Engineer: The target is a YdhG-like domain-containing protein from Endozoicomonas: MKDFSTQRIAVFMMDLQSTEAERYDMALKIRDMYFNVDPDVIEDIKYGGLVFSKGQKLIGGLFFYQSHASIEFSEGASLSDPDSVLEGKGKLRRHIKIMSYQDIQTKNVSSYVKEALAQHKADS

The starting antibody Fv, numbered sequentially along each chain, is: VH: QVQLVESGGGLVQPGRSLRLSCAASGFKVDDHLMHWVRQVPGKGLEWVSGINFNGFRTVYADFVKGRFTIARDNAKNSLFLQMNSLRAEDTALYYCAKRPQGFPDEEFEEPVWGQGTTVTVSS VL: AIQMTQSPSSLSASVGDRVTITCRTSQTDSDELNWYQQKPGKAPKLLIYDKYYLQSGVPSRFSGSGYGTDFTLTISSLQPEDFATYFCQQLEFYIMAFGQGTKVEIK

The two are predicted to dock like this:
């Protein structure tokens, strides 16, 4: 498991750990998915949640609401969505609605994270 | 139509208490980041207090700490601010506000502000 | 605590003028920096979100720029309806902060 990149992220995660154990586990799981696919991903707190970027481009994020979590993709409209789990009506943004920790696996979130990261390659 | 409506303001003497309410309509209150912001005559906007998505974390501006308490009742789709030991400098128009969450796009949720409720603290 | 310093505190300009308003923050962390317009008797209205992005329905004469701790709102050609007070705002996860405001008056 990768150490938290900044104090802002550590504070966010400590609040979850002390109050919302399942949501803490969700956040750890999503972080691991991103860093396992691409260790150069940058994590931050932005737009009211945990976000992941490559260079200056925001790729995806995790946002908590009272009744669910939302795993979001900034260019989710370009994802293939073979499991038909993407929701949203925006031009580009899509999300996967997560009601419990198990949904992360049953809705195949890891494959969406992989596809989202693969669509963005750093120019060298 | 999304709305926030504040109530409970009025004229009170220093040292007294008021409780402000903020009723939400047109959207389901799902564990959003909610805030109270005031506008003091002769000054700009001042953040007063915030509450996170599960209600566990509450935060306050230094000059209201120990006197004000923020709370929400998600079943009633409402936010409150309990204001104790009121001072003349607490005189302001008080807004409640919903902070947007999630990646912006053309469906980016705008911050939702109420119309405000006036609190006047005077002898 | 985030400290925000806005300048000028007020200005007078003619219709058609280019107007710039600056905002300096005490903090370089990158949650959101936003710009609001407020007209008398009305709640604040979002103009620019996350430094650069124009909110839907806002005229294209408004733009945001800046980097680090220094940010600017520009009105490229001031219109009579732009008479208002303008605020910068920085959001953090649990808190927010505002500049003290800039009152724009039409000559």
């Amino acid at each position: 498991m990768k150490d938290f990149s900044t104090q802002r992220i550590a504070v966010f995660m400590m609040d979850l750990q002390s109050t919302e154990a399942e949501r803490y586990d969700m956040a750890l799981k999503i972080r691991d998915m991103y860093f396992n696919v691409d260790p150069d991903v940058i994590e931050d707190i932005k737009y009211g949640g945990l976000v992941f970027s490559k260079g200056q481009k925001l790729i995806g994020g995790l946002f908590f609401y009272q009744s669910h979590a939302s795993i979001e993709f900034s260019e989710g409209a370009s994802l293939s969505d073979p499991d038909s789990v993407l929701e949203g009506k925006g031009k580009l943004r899509r999300h996967i609605k997560i009601m419990s920790y198990q949904d992360i696996q049953t809705k195949n979130v890891s494959s969406y994270v992989k596809e989202a990261l693969a669509q963005h390659k750093a120019d060298s | 139509q999304v709305q926030l409506v504040e109530s409970g303001g009025g004229l009170v003497q220093p040292g007294r208490s008021l409780r402000l309410s903020c009723a939400a309509s047109g959207f389901k209150v799902d564990d959003h980041l909610m805030h109270w912001v005031r506008q003091v005559p002769g000054k700009g906007l001042e953040w007063v207090s915030g509450i996170n998505f599960n209600g566990f974390r509450t935060v306050y501006a230094d000059f209201v700490k120990g006197r004000f308490t923020i709370a929400r009742d998600n079943a009633k789709n409402s936010l409150f601010l309990q204001m104790n030991s009121l001072r003349a400098e607490d005189t302001a128009l008080y807004y409640c506000a919903k902070r947007p969450q999630g990646f912006p796009d053309e469906e980016f949720e705008e911050p939702v502000w109420g119309q405000g409720t006036t609190v006047t603290v005077s002898s | 605590a985030i400290q925000m310093t806005q300048s000028p505190s007020s200005l007078s300009a003619s219709v058609g003028d280019r107007v710039t308003i600056t905002c300096r923050t005490s903090q370089t962390d990158s949650d959101e920096l936003n710009w609001y317009q407020q007209k008398p008797g009305k709640a604040p209205k979002l103009l620019i979100y996350d430094k650069y992005y124009l909110q839907s329905g806002v005229p294209s004469r408004f733009s945001g720029s800046g980097y680090g701790t220094d940010f600017t709102l520009t009105i490229s050609s001031l219109q009579p309806e732009d008479f208002a007070t303008y605020f910068c705002q920085q959001l953090e996860f649990y808190i927010m902060a505002f500049g003290q405001g800039t009152k724009v008056e039409i000559k």

Analyst: All structures and binding effects here are model predictions, so experiments might show otherwise.

Engineer: VL Tyr94 hydrogen-bonds to target Asp15. What does Tyr94Arg do to the interaction?

Analyst: Nothing notable; predicted binding holds, and the template stays. Arginine rests against target Val11, perhaps offsetting the lost bond.

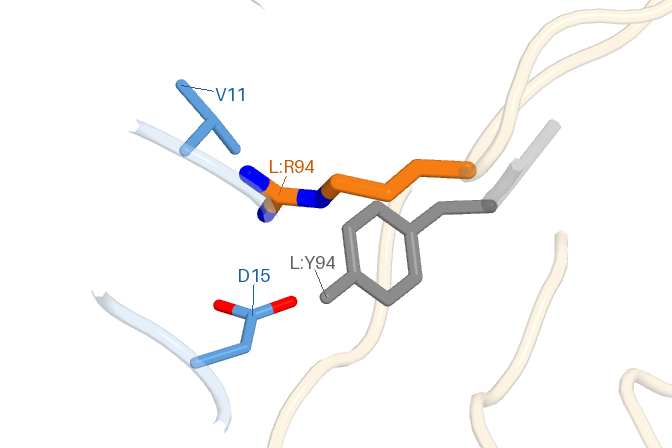
VL Tyr94Arg by target Val11 and Asp15, with the old side chain gray, the new orange and the target blue. Each close-up shows one of several predicted models, with close polar atoms joined by dashes; the discussion ignores those that don't recur across predictions.

Engineer: VH Asp31 grazes target Arg23, Tyr65 and Gln66; VH Gly102 bonds backbone-to-backbone with target Tyr47; VL Phe93 contacts target Phe12, Ile45 and Gly48. Are Asp31His, Gly102Trp and Phe93Gln favourable together?

Analyst: No, they are predicted to be unfavourable. Histidine remains peripheral, and glutamine trades target Phe12 and Gly48 for Arg8. Tryptophan reaches target Tyr47 and Phe63 while VH Phe103 loses both, suggesting crowding, though no substitution is isolated.

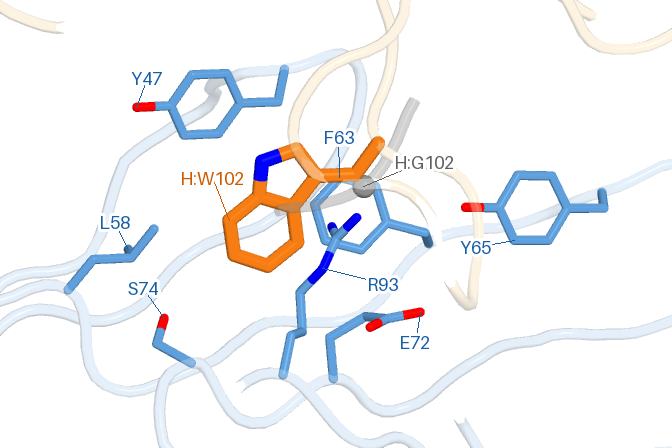
VH Gly102Trp near target Tyr47, Leu58, Phe63 and Arg93.

Engineer: Would VH Gly102Asn alone, at that same backbone contact, be preferred over the template?

Analyst: No, the template is predicted to bind better. The backbone bond survives, but VH Phe103 and VL Asp50 lose their packing against target Tyr47. Glycine's small size or flexibility probably helps seat the loop.

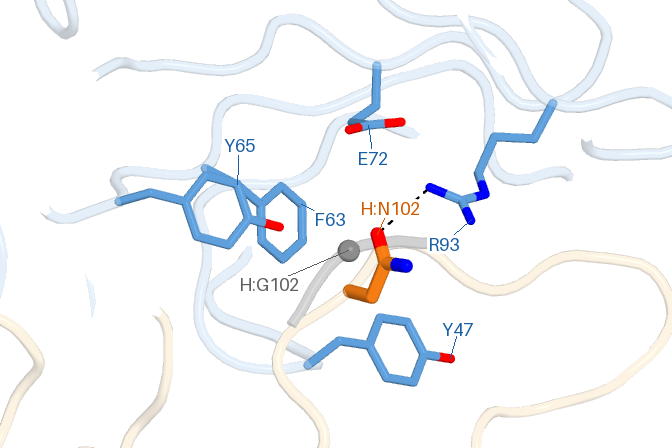
VH Gly102Asn near target Tyr47, Phe63 and Tyr65.

Engineer: VH Arg99 only brushes target Tyr47 and Gly48. True or false: Arg99Tyr weakens binding.

Analyst: False; modelled binding barely shifts, so we keep the template. Tyrosine finds no lasting contact, suggesting this position contributes little directly.

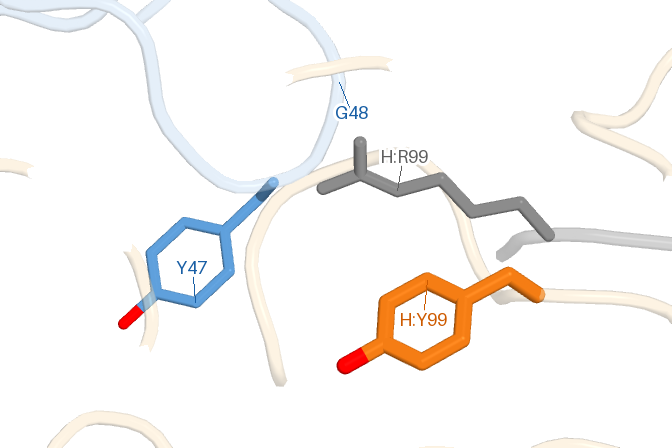
VH Arg99Tyr near target Tyr47 and Gly48.

Engineer: VH Phe53 lies against target Leu16, VH Pro100 skims target Tyr47, and VH Asp31 is peripheral. Do Asp31Asn, Phe53Thr and Pro100Leu together hurt binding?

Analyst: Yes, they hurt predicted binding. Asparagine and threonine meet target Tyr65, threonine bonds to the target's Phe64 backbone, and leucine remains marginal. Losing aromatic packing on target Leu16 or proline's rigidity could be responsible.

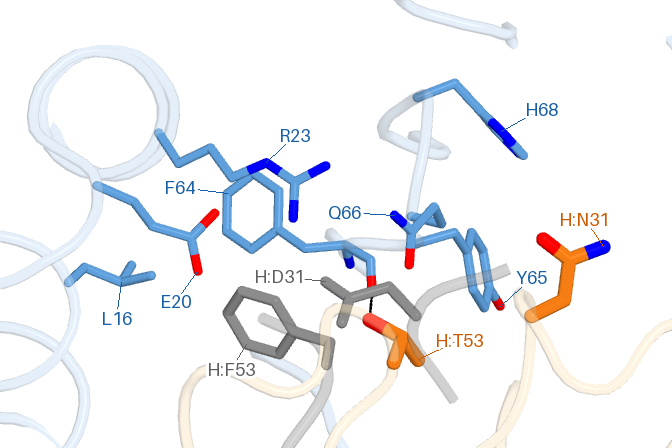
VH Phe53Thr and Asp31Asn near target Leu16, Phe64 and Tyr65.

Engineer: VH Asp105 forms a salt bridge with target Arg93. What does Asp105Ser do?

Analyst: It loosens the modelled interaction. Serine still touches target Arg93 but cannot pair with its charge. That may be only part of the reason, since the bridge also disappears with VH Arg99Tyr at no evident cost.

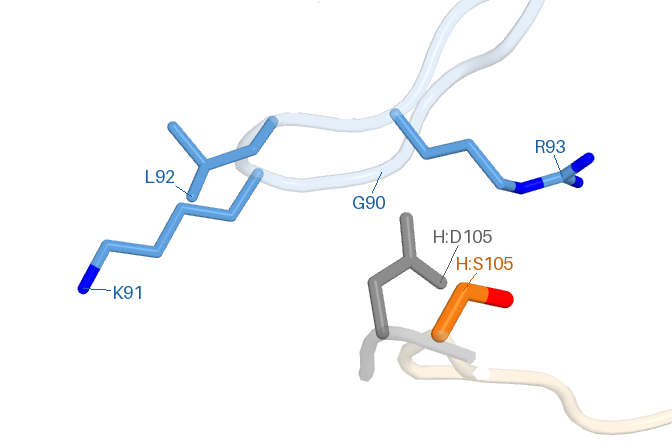
VH Asp105Ser near target Lys91 and Arg93.

Engineer: VH Gln101 hydrogen-bonds to the target backbone at Gly48 and Phe64, VL Asp50 bonds to target Tyr47, and VL Phe93 contacts target Phe12, Ile45 and Gly48. Are Gln101Leu, Asp50Leu and Phe93Leu favourable together?

Analyst: No, predicted binding is far worse, and no reliable binding arrangement emerges. Leucine side chains cannot hydrogen-bond, so removing two polar anchors is a plausible cause, but this step cannot apportion blame.

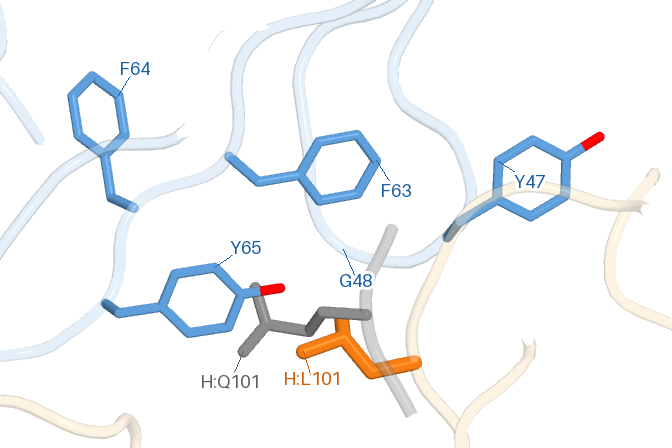
VH Gln101Leu near target Gly48, Phe64 and Tyr65.

Engineer: VH Phe103 nestles among target Tyr47, Val51, Leu58, Gly60, Phe63, Glu72, Ser74 and Arg93. Would Phe103Met be preferred?

Analyst: Yes, it is predicted to bind better and becomes the template. Methionine keeps most of that packing, adds target Phe73 and bonds through its backbone to target Arg93. VH Asp105 swaps its salt bridge for bonds to the target's Lys91 and Leu92 backbone. A flexible hydrophobic chain may fit this pocket better than a rigid ring.

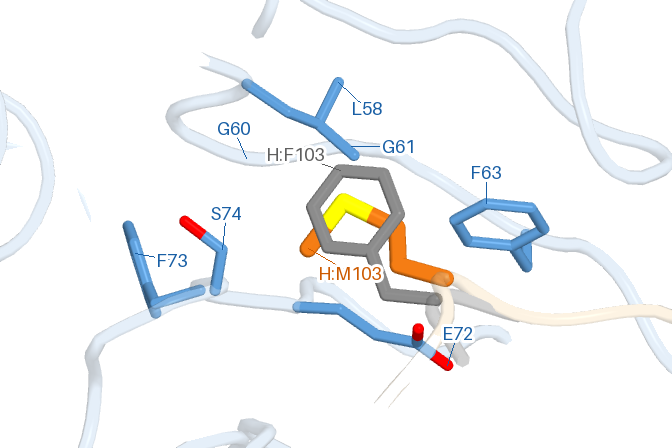
VH Phe103Met among target Leu58, Gly60, Phe63 and Phe73.

Engineer: VH Pro104 rests on target Tyr47. True or false: Pro104Leu weakens binding.

Analyst: True, modelled binding weakens. Leucine keeps that contact, but VH Asp105 loses its new backbone bonds, suggesting the loop settles differently.

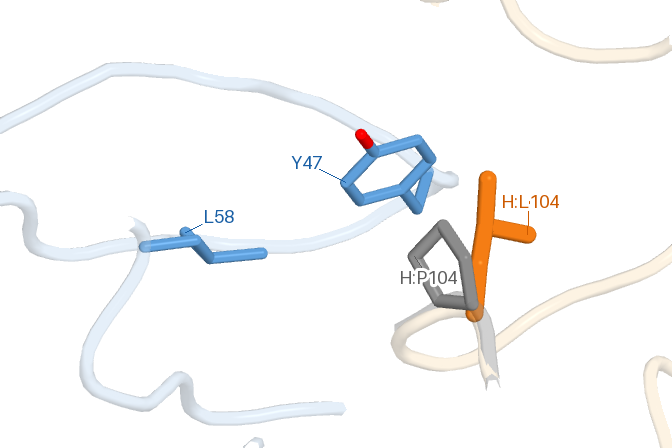
VH Pro104Leu near target Tyr47 and Leu58.

Engineer: Back to VL Phe93, against target Phe12, Ile45 and Gly48. Does Phe93Leu alone hurt?

Analyst: No, predicted binding is essentially unchanged, and the template stands. Leucine retains target Phe12 and Gly48, so a smaller hydrophobe seems sufficient. That points toward the other substitutions in the triple-leucine step.

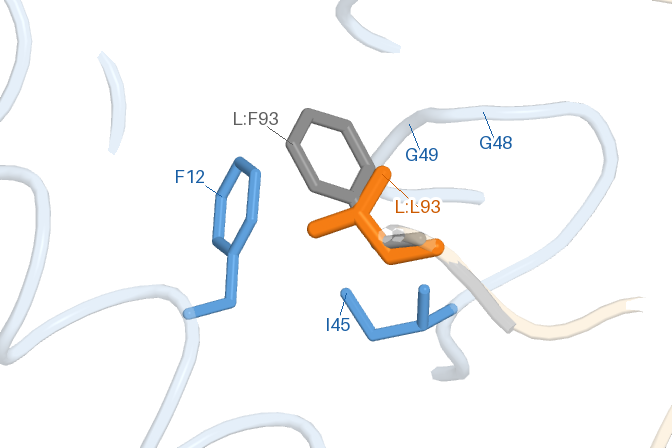
VL Phe93Leu near target Phe12, Ile45 and Gly48.

Engineer: VH Glu106 touches target Lys91, VH Arg99 is marginal, and VH Gly102 holds the target's Tyr47 backbone. What do Arg99Gln, Gly102Glu and Glu106Tyr do together?

Analyst: They loosen the predicted interaction. Glutamine makes no stable contact, and tyrosine lies against target Lys91 and Leu92. Glutamate pairs with target Arg93 but approaches the like-charged Glu72. Losing glycine may again matter, though the effects are inseparable.

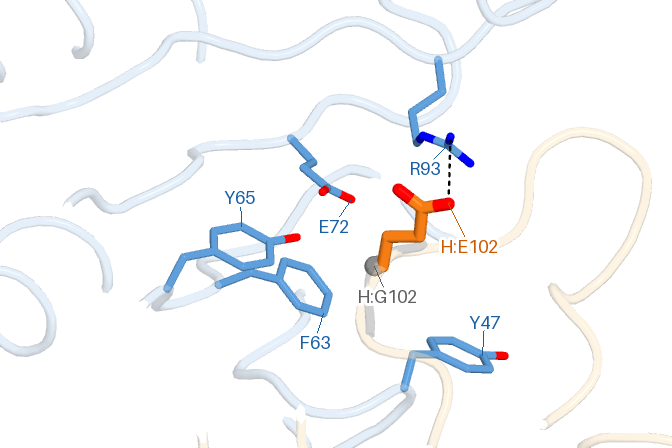
VH Gly102Glu near target Tyr47, Glu72 and Arg93.

Engineer: VH Pro104 contacts target Tyr47, VL Asp31 touches target Lys46 near the like-charged Asp44, and VL Glu92 lies against target Arg8. Are Pro104Asp, Asp31Ala and Glu92Leu favourable together?

Analyst: Yes, they are predicted to be favourable, giving a new template. The binder shifts, and VH Asp104 hydrogen-bonds to target Glu72, Arg94 and His95. Alanine removes the possible repulsion, while leucine stays on target Arg8. Both the polar contacts and the charge relief could help, but no substitution earns sole credit.

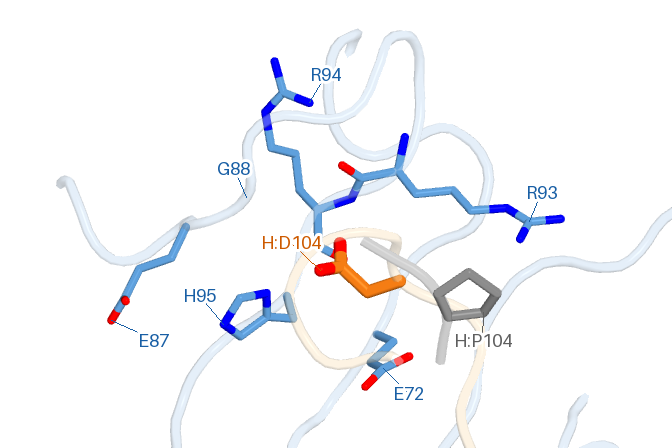
VH Pro104Asp near target Glu72, Arg94 and His95, with the old binder overlaid on the new pose.

Engineer: VH Asp31 now touches target Gln66. Would Asp31Thr be preferred?

Analyst: Yes, it is predicted to bind better and is carried forward. Threonine keeps the same contact, while VH Asn54 exchanges its bond to target Glu20 for bonds to Asp15 and Ser18. The benefit may be indirect; the local contact does not explain it.

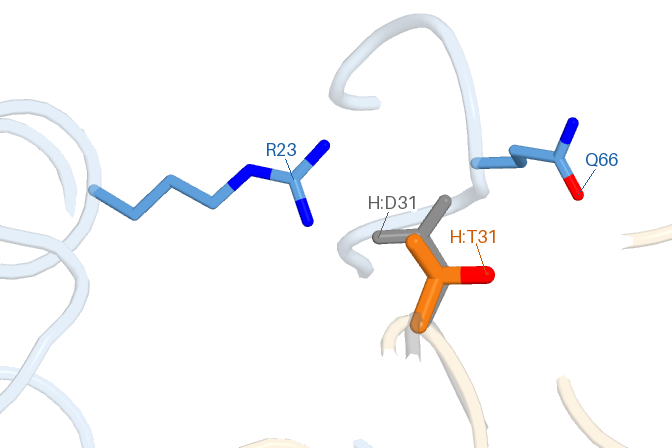
VH Asp31Thr near target Arg23 and Gln66.

Engineer: VL Tyr49, in the framework, leans on target Tyr47. True or false: Tyr49Lys weakens binding.

Analyst: False; predicted binding hardly moves, and the template stays. Lysine gives up that packing and approaches the positive target Arg93. The contacts do not explain why this is tolerated.

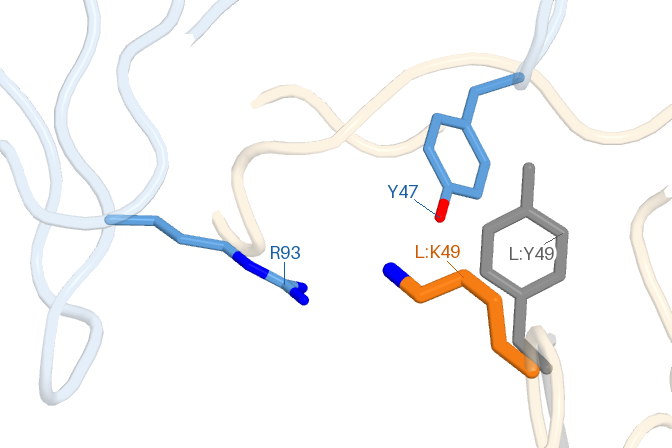
VL Tyr49Lys near target Tyr47 and Arg93.

Engineer: Which design is best overall, and what does this target want?

Analyst: The best carries VH Asp31Thr, Phe103Met and Pro104Asp with VL Asp31Ala and Glu92Leu, and is predicted to bind far better than the start: VH: QVQLVESGGGLVQPGRSLRLSCAASGFKVDTHLMHWVRQVPGKGLEWVSGINFNGFRTVYADFVKGRFTIARDNAKNSLFLQMNSLRAEDTALYYCAKRPQGMDDEEFEEPVWGQGTTVTVSS VL: AIQMTQSPSSLSASVGDRVTITCRTSQTDSAELNWYQQKPGKAPKLLIYDKYYLQSGVPSRFSGSGYGTDFTLTISSLQPEDFATYFCQQLLFYIMAFGQGTKVEIK

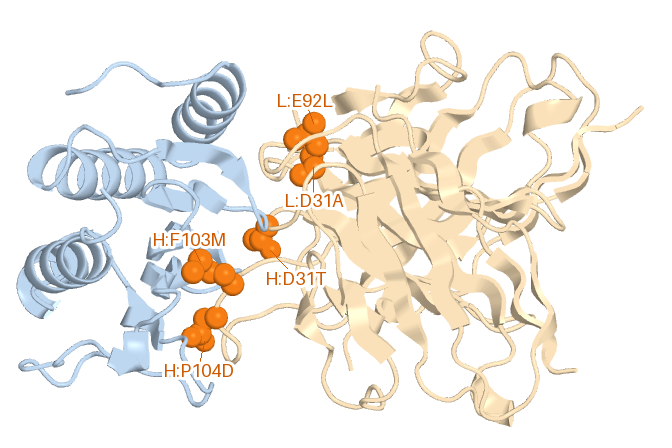
The final complex, with the target pale blue, the binder pale orange and changed side chains as orange spheres.

The predictions favour an interface centred on the third VH loop: hydrogen-bonding Gln101, tiny Gly102, flexible hydrophobic Met103 in the target's Leu58 and Phe63 pocket, and acidic Asp105 near target Arg93. VH Asp104 suits the target's Arg94 and His95, though its evidence comes paired with VL Ala31 and Leu92.

Around that core, they favour threonine at VH 31 and a hydrophobe at VL 93, and support keeping VH Phe53 against target Leu16 and VL Asp50 bonded to target Tyr47. They argue against enlarging VH Gly102, leucine at VH 104, serine at VH 105, and stripping the polar groups from VH 101 and VL 50 together.